Side-chain replacements in a nanobody against PqqD

The target was coenzyme PQQ synthesis protein D (PqqD) from Clostridium collagenovorans.

Target sequence: MIQDVIWETKGLIKKIEVINMEIKLNKNIVYRYESKLFGGKTFIFNINDQKILLSDILAFDILRLIENEARSVEEIICTMNEKYKRDISDKIRVFISKMCSNQILIQN

Starting nanobody, numbered sequentially along the chain: EVQLVESGGGLVQAGGSLRLSCAASGRIFFIFRMGWFRQAPGKERTFVARIVWFVGITYYADSVKGRFTISRDNAKNTVYLQMNSLKPEDTAIYYCAAEAFTSTNGLQDYWGQGTQVTVSS

Predicted starting complex, target first:
Amino acid sequence: MIQDVIWETKGLIKKIEVINMEIKLNKNIVYRYESKLFGGKTFIFNINDQKILLSDILAFDILRLIENEARSVEEIICTMNEKYKRDISDKIRVFISKMCSNQILIQN
Amino acid sequence: EVQLVESGGGLVQAGGSLRLSCAASGRIFFIFRMGWFRQAPGKERTFVARIVWFVGITYYADSVKGRFTISRDNAKNTVYLQMNSLKPEDTAIYYCAAEAFTSTNGLQDYWGQGTQVTVSS
Repeated sequence: MIQDVIWETKGLIKKIEVINMEIKLNKNIVYRYESKLFGGKTFIFNINDQKILLSDILAFDILRLIENEARSVEEIICTMNEKYKRDISDKIRVFISKMCSNQILIQN
Repeated sequence: EVQLVESGGGLVQAGGSLRLSCAASGRIFFIFRMGWFRQAPGKERTFVARIVWFVGITYYADSVKGRFTISRDNAKNTVYLQMNSLKPEDTAIYYCAAEAFTSTNGLQDYWGQGTQVTVSS
């Protein structure tokens, strides 16, 4: 459902590689978790265009996982599902799609 | 919810220096960035400098690069604008501005009352 929508939005090149697509953190992205900001928020800032986005603790965990090394979408999903002890695959796919459209995450 | 109070303006000779201060109070934990704008007589308010609070990254208008420095004092919740090599064209009302996060993940702007800087030749 959500995965299908994400792939169709991104066109043909995404349909066959969703699970195996490697994602890395774009250059010039700074992120930080702030526990005191409205009960805990992750801010994500692009130094070049000065755009700011607020997200949650899942965002921090994903960005931390990939900050030094590209990882496949499948690996991110598996790692986060194990960490959170539940299936949050759809939330992760939506997050990755949003971050790619904002040029925070990029395909390797 | 955020209050900004500027100080440090005044009259100075060309080539001189001034240091502006902007003290923030209220809901300061929500401040994303702070900075300075200026407005010369008969002109629109223009960007001078800003600092992103959480990371300390600074940005400057081209007209002030190398002459002005923005900095912060975390203990005092205060932002400074050190203005060196002042020129008559720097004459303006200088406004402190802050952008703070809202509970809906948006930004809210706050402005100080302004402080006059006059650079005489």

All structures and changes in binding described here were predicted by computation, not measured.

Trial 1. R27Y in CDR1 and L107I in CDR3 were together expected to make little difference. The old side chains had only grazed the target, R27 at F38 and L107 at I52, and neither new one found a lasting contact. The pose shifted, adding some packing by CDR2 while the binder's S103 lost the target's F38. The starting nanobody remained the template, the best design so far and the basis for the next trial.

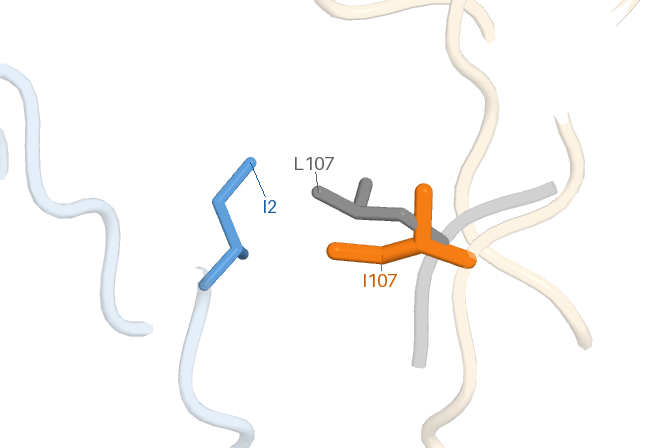
L107I near target I2, with the old binder overlaid on the new pose, the old side chain gray, the new one orange and the target's residues blue. Each close-up shows one of several predicted models, with close polar atoms joined by dashes; the text goes by what most predictions agree on, which may be fewer bonds.

Trial 2. S103L in CDR3 was expected to hurt, and was dropped. The small serine had rested against F38, in a target loop. Leucine often suits an aromatic neighbor, but it may have lacked room here. The variant could not be placed reliably, so that remained a guess.

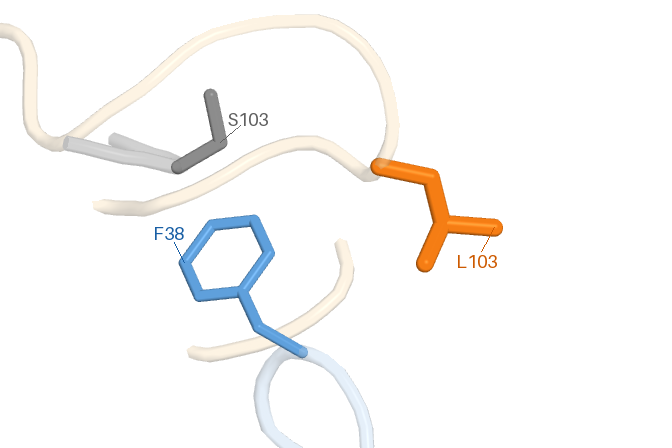
S103L beside target F38, overlaid on the template's pose.

Trial 3. Y59W in CDR2 came with F101R in CDR3, and the pair was expected to hurt badly. Y59 had packed against the target's F45 and Q50 and hydrogen-bonded to the backbone of its I47, while F101 had covered target L37, I52 and L54. No dependable pose emerged. Tryptophan lacks tyrosine's hydroxyl, and arginine would bring a charge into a greasy patch, so either could have been responsible. Neither was kept.

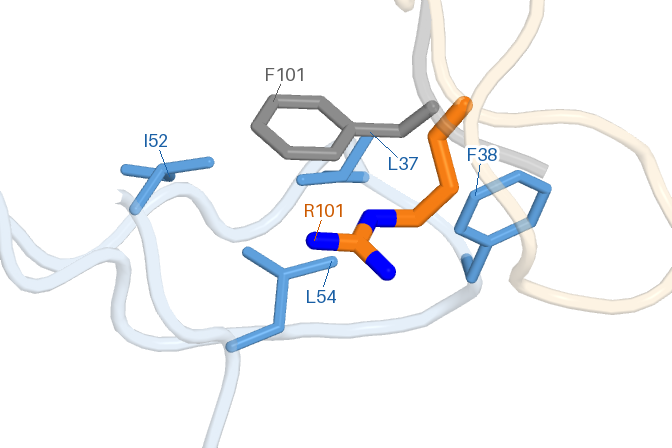
F101R with target L37, F38, I52 and L54, overlaid on the template's pose.

Trial 4. R33Q in CDR1 was expected to hurt a great deal, and was discarded. The arginine had donated a hydrogen bond to the backbone of the target's Q50. Perhaps glutamine was too short to reach that backbone and offered little packing in exchange, though the modelled complex was too uncertain to tell.

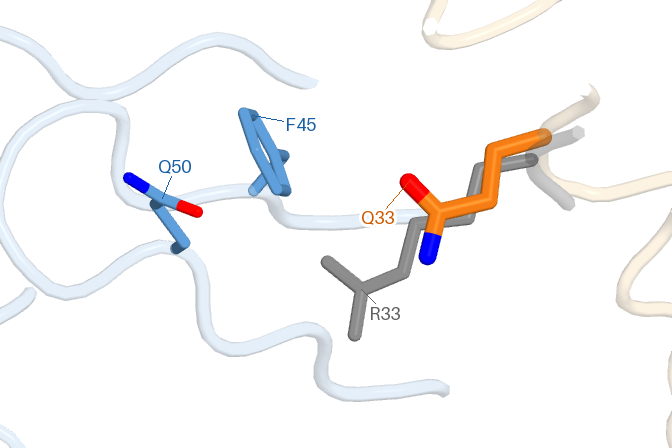
R33Q with target F45 and Q50.

Trial 5. Two CDR2 replacements, V52P and F54S, were jointly expected to hurt severely. V52 had touched the target's F45, and F54 had lain across target R32, E34 and F43, with a backbone hydrogen bond to R32. Serine would remove most of that packing, and proline could distort the loop. With no reliable pose and both changed at once, the causes could not be separated. The template stood.

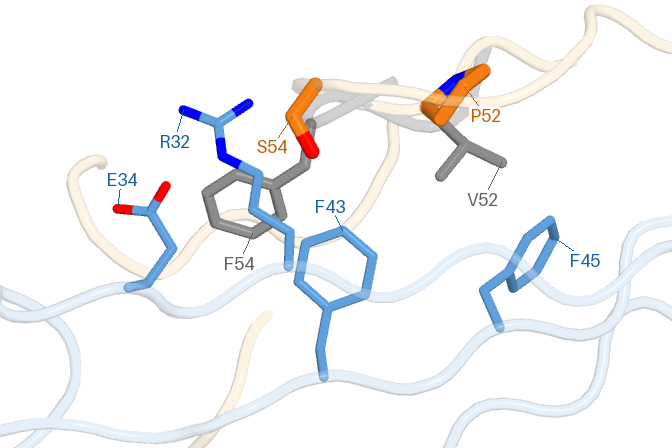
F54S and V52P with target R32, E34, F43 and F45, overlaid on the template's pose.

Trial 6. R33F with F54E was also expected to hurt greatly, and was set aside. Phenylalanine could not supply the arginine's hydrogen bond to target Q50, and glutamate would put a negative charge where a ring had met the target's F43 and acidic E34. The variant's placement was uncertain, and this trial alone could not apportion the loss.

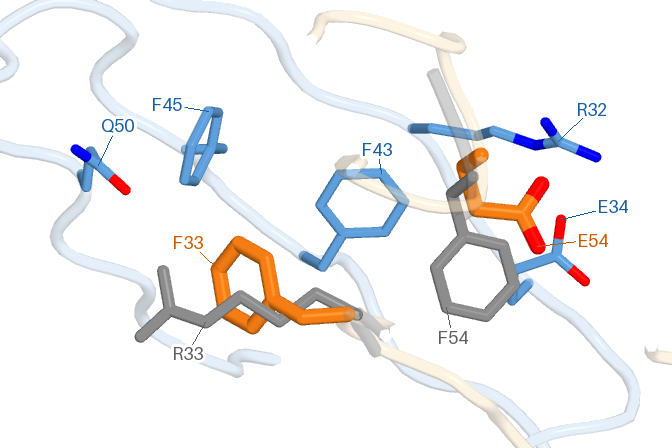
F54E and R33F with target R32, E34, F43, F45 and Q50, overlaid on the template's pose.

Trial 7. N105G in CDR3 was expected neither to help nor to hurt. The asparagine had hydrogen-bonded to the target's K41 and packed on its L54, whereas glycine merely brushed its F38. Other contacts were rearranged, with the binder's F30 trading F38 for target E34 and F43. The asparagine's contacts seemed dispensable, and the template was unchanged.

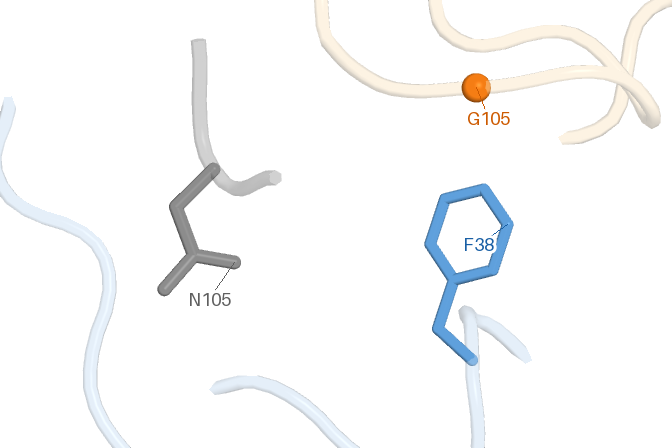
N105G near target F38, with the old binder overlaid on the new pose.

Trial 8. V55F in CDR2 was expected to help. Valine had scarcely reached the target's V30, but phenylalanine spread over V30, Y31, R32 and F45 on the target's strands. The broad ring probably covered surface that valine had left open, including the nonpolar stem of R32. Elsewhere, the binder's F30 and I57 gained packing on target F43 and F45 respectively, while F30 and S103 lost target F38. This variant became the template.

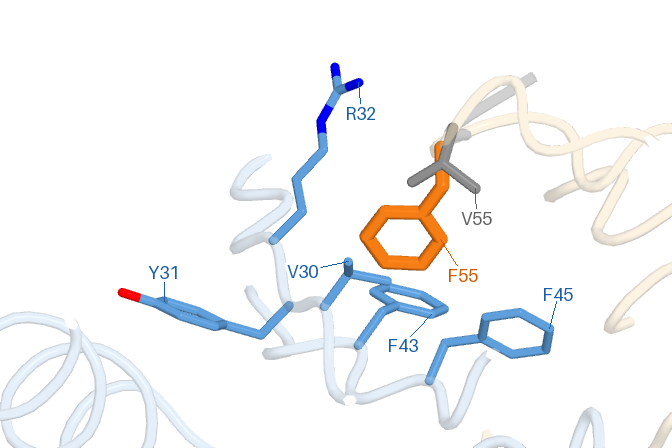
V55F with target V30, Y31, R32, F43 and F45.

Trial 9. Combining F54L in CDR2 with N105L in CDR3 was expected to help. Leucine at 54 preserved the backbone hydrogen bond to target R32 and the packing on R32, E34 and F43, so a ring appeared unnecessary there. N105 had no stable contact in this template, while L105 settled against the target's F38 and L54. That new hydrophobic contact was a plausible source of the gain, although the replacements were not tried separately. Both were carried forward.

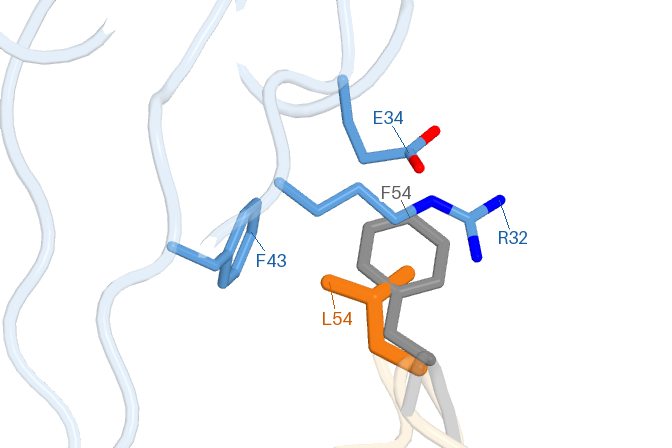
F54L with target R32, E34 and F43.

Trial 10. F30H and R33K, both in CDR1, were expected to leave binding much as it was. Histidine leaned on the target's F38, as phenylalanine had in this template, and lysine retained the hydrogen bond to the backbone of target Q50. Each apparently did its predecessor's job, and neither was adopted.

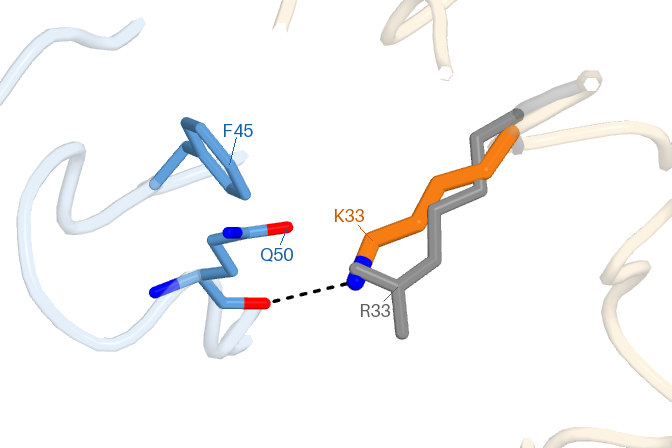
R33K with target F45 and Q50.

Trial 11. No real change was expected from G106R in CDR3. Neither glycine nor arginine engaged the target consistently, so the added length and charge seemed to find no partner. The binder's F101 lost its contact with target I52, at no evident cost. The template kept its glycine.

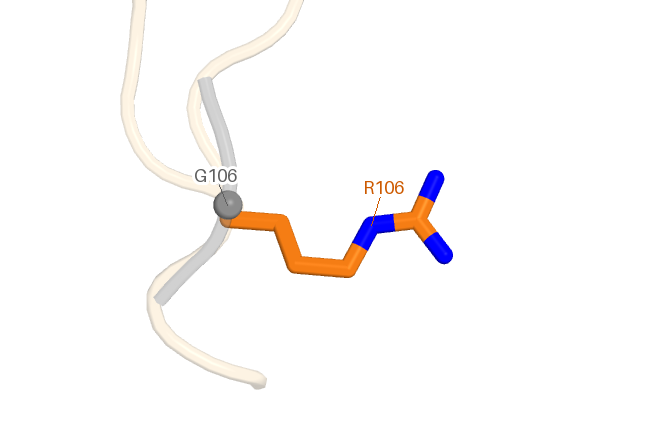
G106R, with no target residue close enough to be drawn.

Trial 12. V52W in CDR2 was expected to hurt heavily. Tryptophan kept valine's contact with the target's F45 and added both packing and a hydrogen bond to its Q50. However, the binder's F32 lost target F45, R33 lost its bond to the backbone of target Q50, and F101 lost target F43. The bulky ring probably crowded its neighbors, gaining contacts at their expense. Valine stayed.

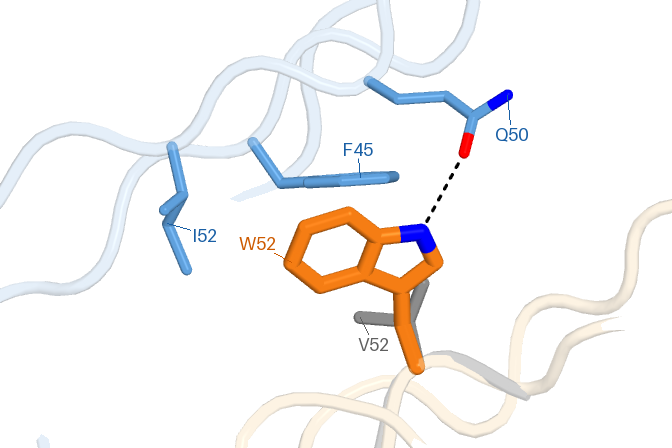
V52W with target F45, Q50 and I52.

Trial 13. On its own, R33K was expected to have essentially no effect. Lysine, long and positively charged like arginine, again reached the backbone of the target's Q50. This suggested that F30H had also been roughly neutral in trial 10. The template did not change.

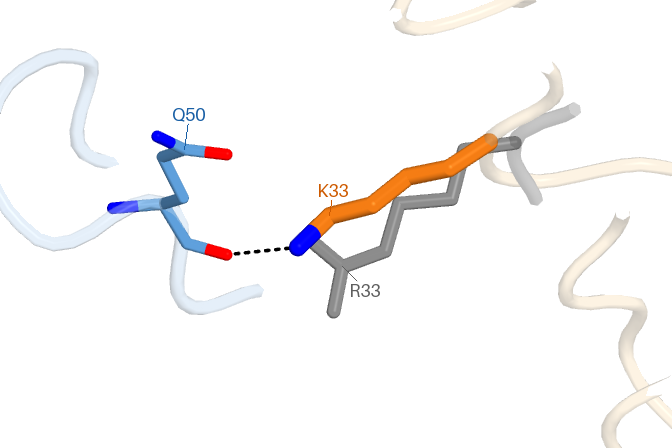
R33K with target Q50.

Trial 14. The CDR1 pair F30S and R33F was expected to help. Serine gave up most of the packing on the target's F38. Phenylalanine at 33 exchanged the backbone hydrogen bond for packing against target F45 and Q50, and the binder's neighboring F32 gained target F43. A fuller aromatic cluster may have outweighed the lost bond, though neither replacement was isolated. The result also cast suspicion on F54E in trial 6, albeit in a different background. This design became the template.

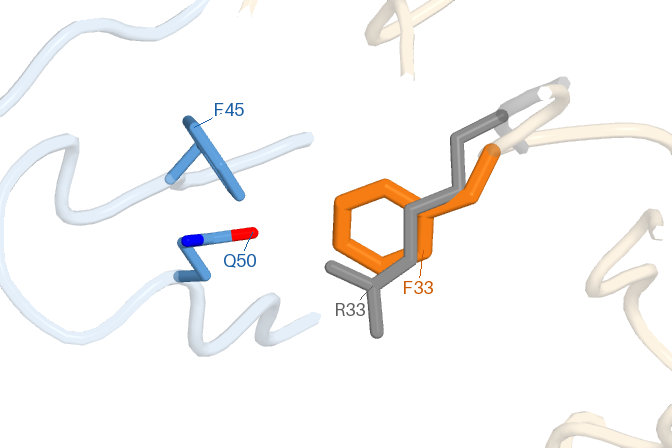
R33F with target F45 and Q50.

Trial 15. S30N in CDR1 was expected to hurt. Asparagine packed against the target's F38, which serine had only skimmed, but the binder's F29 lost its own contact with that ring. A polar amide was probably a poor substitute for phenylalanine as the partner of F38. Serine was retained.

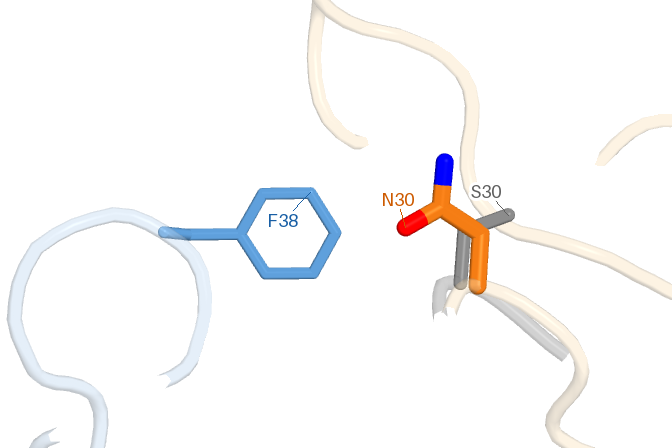
S30N with target F38.

Trial 16. Although it added only a hydroxyl, F55Y in CDR2 was expected to hurt sharply. F55 had been nestled among the target's V30, Y31, R32, F43 and F45. The hydroxyl may have clashed there or been buried without a hydrogen-bond partner, but no trustworthy pose was available to settle the matter. The template kept phenylalanine.

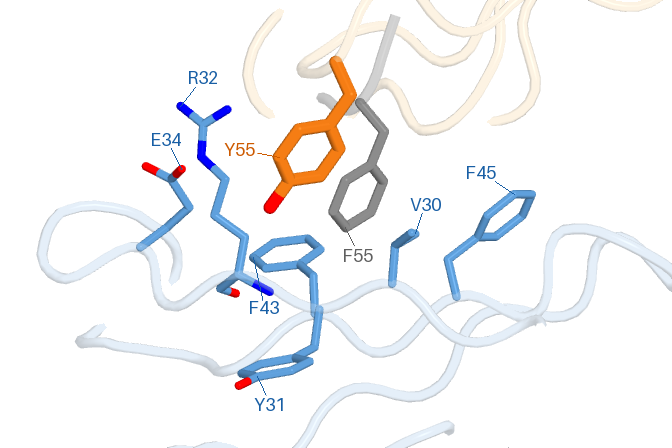
F55Y with target V30, Y31, R32, E34, F43 and F45, overlaid on the template's pose.

Trial 17. R50Q in CDR2 and F101V in CDR3 were together expected to hurt considerably. In this template the binder's R50 made only glancing contact with the target's Q50, whereas F101 spanned target F38, F43, I52 and L54. Valine was probably too small to fill that space, but the pose was unresolved and a role for R50Q could not be excluded. Both were dropped.

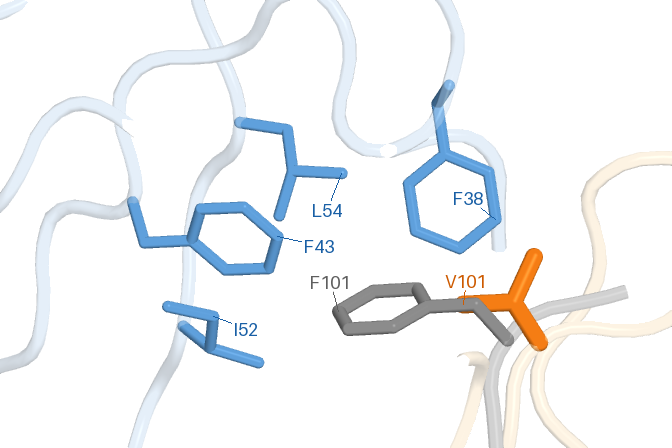
F101V with target F38, F43, I52 and L54, overlaid on the template's pose.

Trial 18. R27N in CDR1 with Y59A in CDR2 was expected to hurt substantially. Position 27 lost only a faint contact with the target's F38. Alanine at 59 forfeited the packing on target F45 and Q50 and the hydrogen bond to the backbone of target I47. The binder's F29, F32 and F33 also lost contacts, with target F38, F43 and F45 respectively. Removing the tyrosine was the likelier cause, though it was not tested alone, and the pair was rejected.

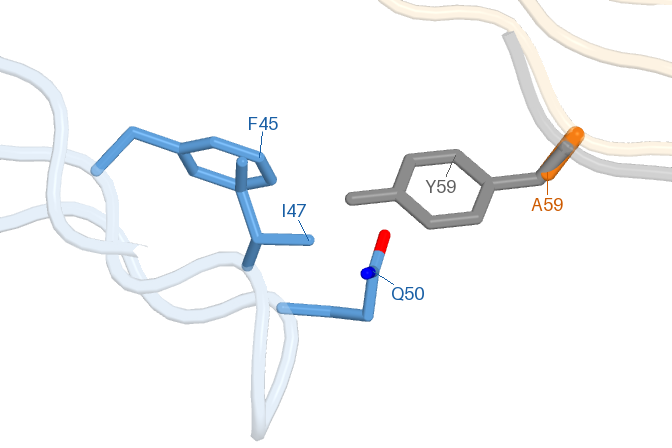
Y59A with target F45, I47 and Q50.

Trial 19. L105S in CDR3 was expected to hurt, and leucine stayed. It had bridged the target's F38 and L54, while serine held no lasting contact. This supported the idea that hydrophobic bulk at 105, missing from both asparagine and glycine, had contributed in trial 9.

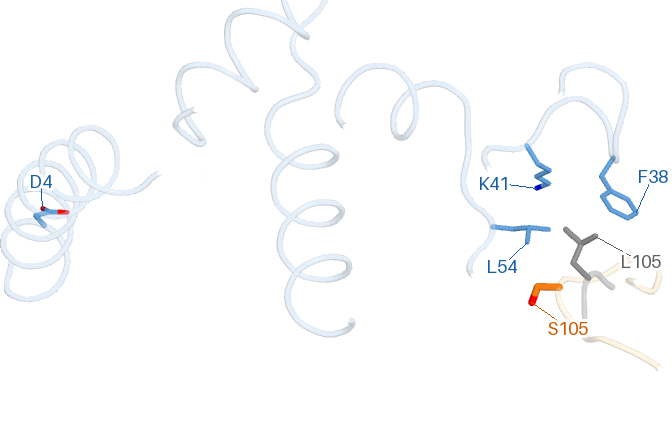
L105S with target D4, F38, K41 and L54.

The best design overall came from trial 14 and carried F30S, R33F, F54L, V55F and N105L. It was predicted to bind far better than the starting nanobody, with a confidently modelled interface.

Final sequence: EVQLVESGGGLVQAGGSLRLSCAASGRIFSIFFMGWFRQAPGKERTFVARIVWLFGITYYADSVKGRFTISRDNAKNTVYLQMNSLKPEDTAIYYCAAEAFTSTLGLQDYWGQGTQVTVSS

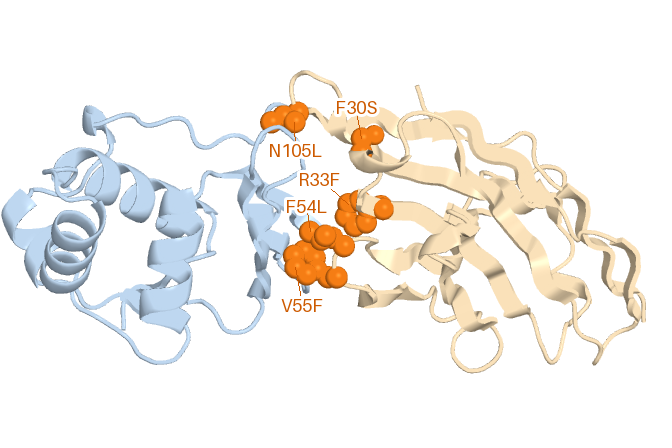
The whole final complex, with the target pale blue, the binder pale orange and side chains that differ from the start as orange spheres.

Overall, the predictions favored close hydrophobic packing across the target's strands and the loop bearing its F38. Phenylalanine at binder position 55 covered target V30 to R32, F43 and F45, and leucine sufficed beside it at 54. The binder's F32, F33, V52, I57 and Y59 gathered around target F45, with Y59 also bonding to the backbone of target I47. A large ring at 101 and leucine at 105 covered the target's F38 and L54, while a small serine at 30 appeared to leave room for the binder's F29 to reach F38 too.

The predictions disfavored extra bulk at binder positions 52 and 103, tyrosine at 55, glutamine at 33, asparagine at 30 and serine in place of leucine at 105. On the less direct evidence of paired replacements, they also argued against polar residues at 54 and against giving up Y59 or F101. Above all, they favored side chains that filled open nonpolar surface without displacing their neighbors.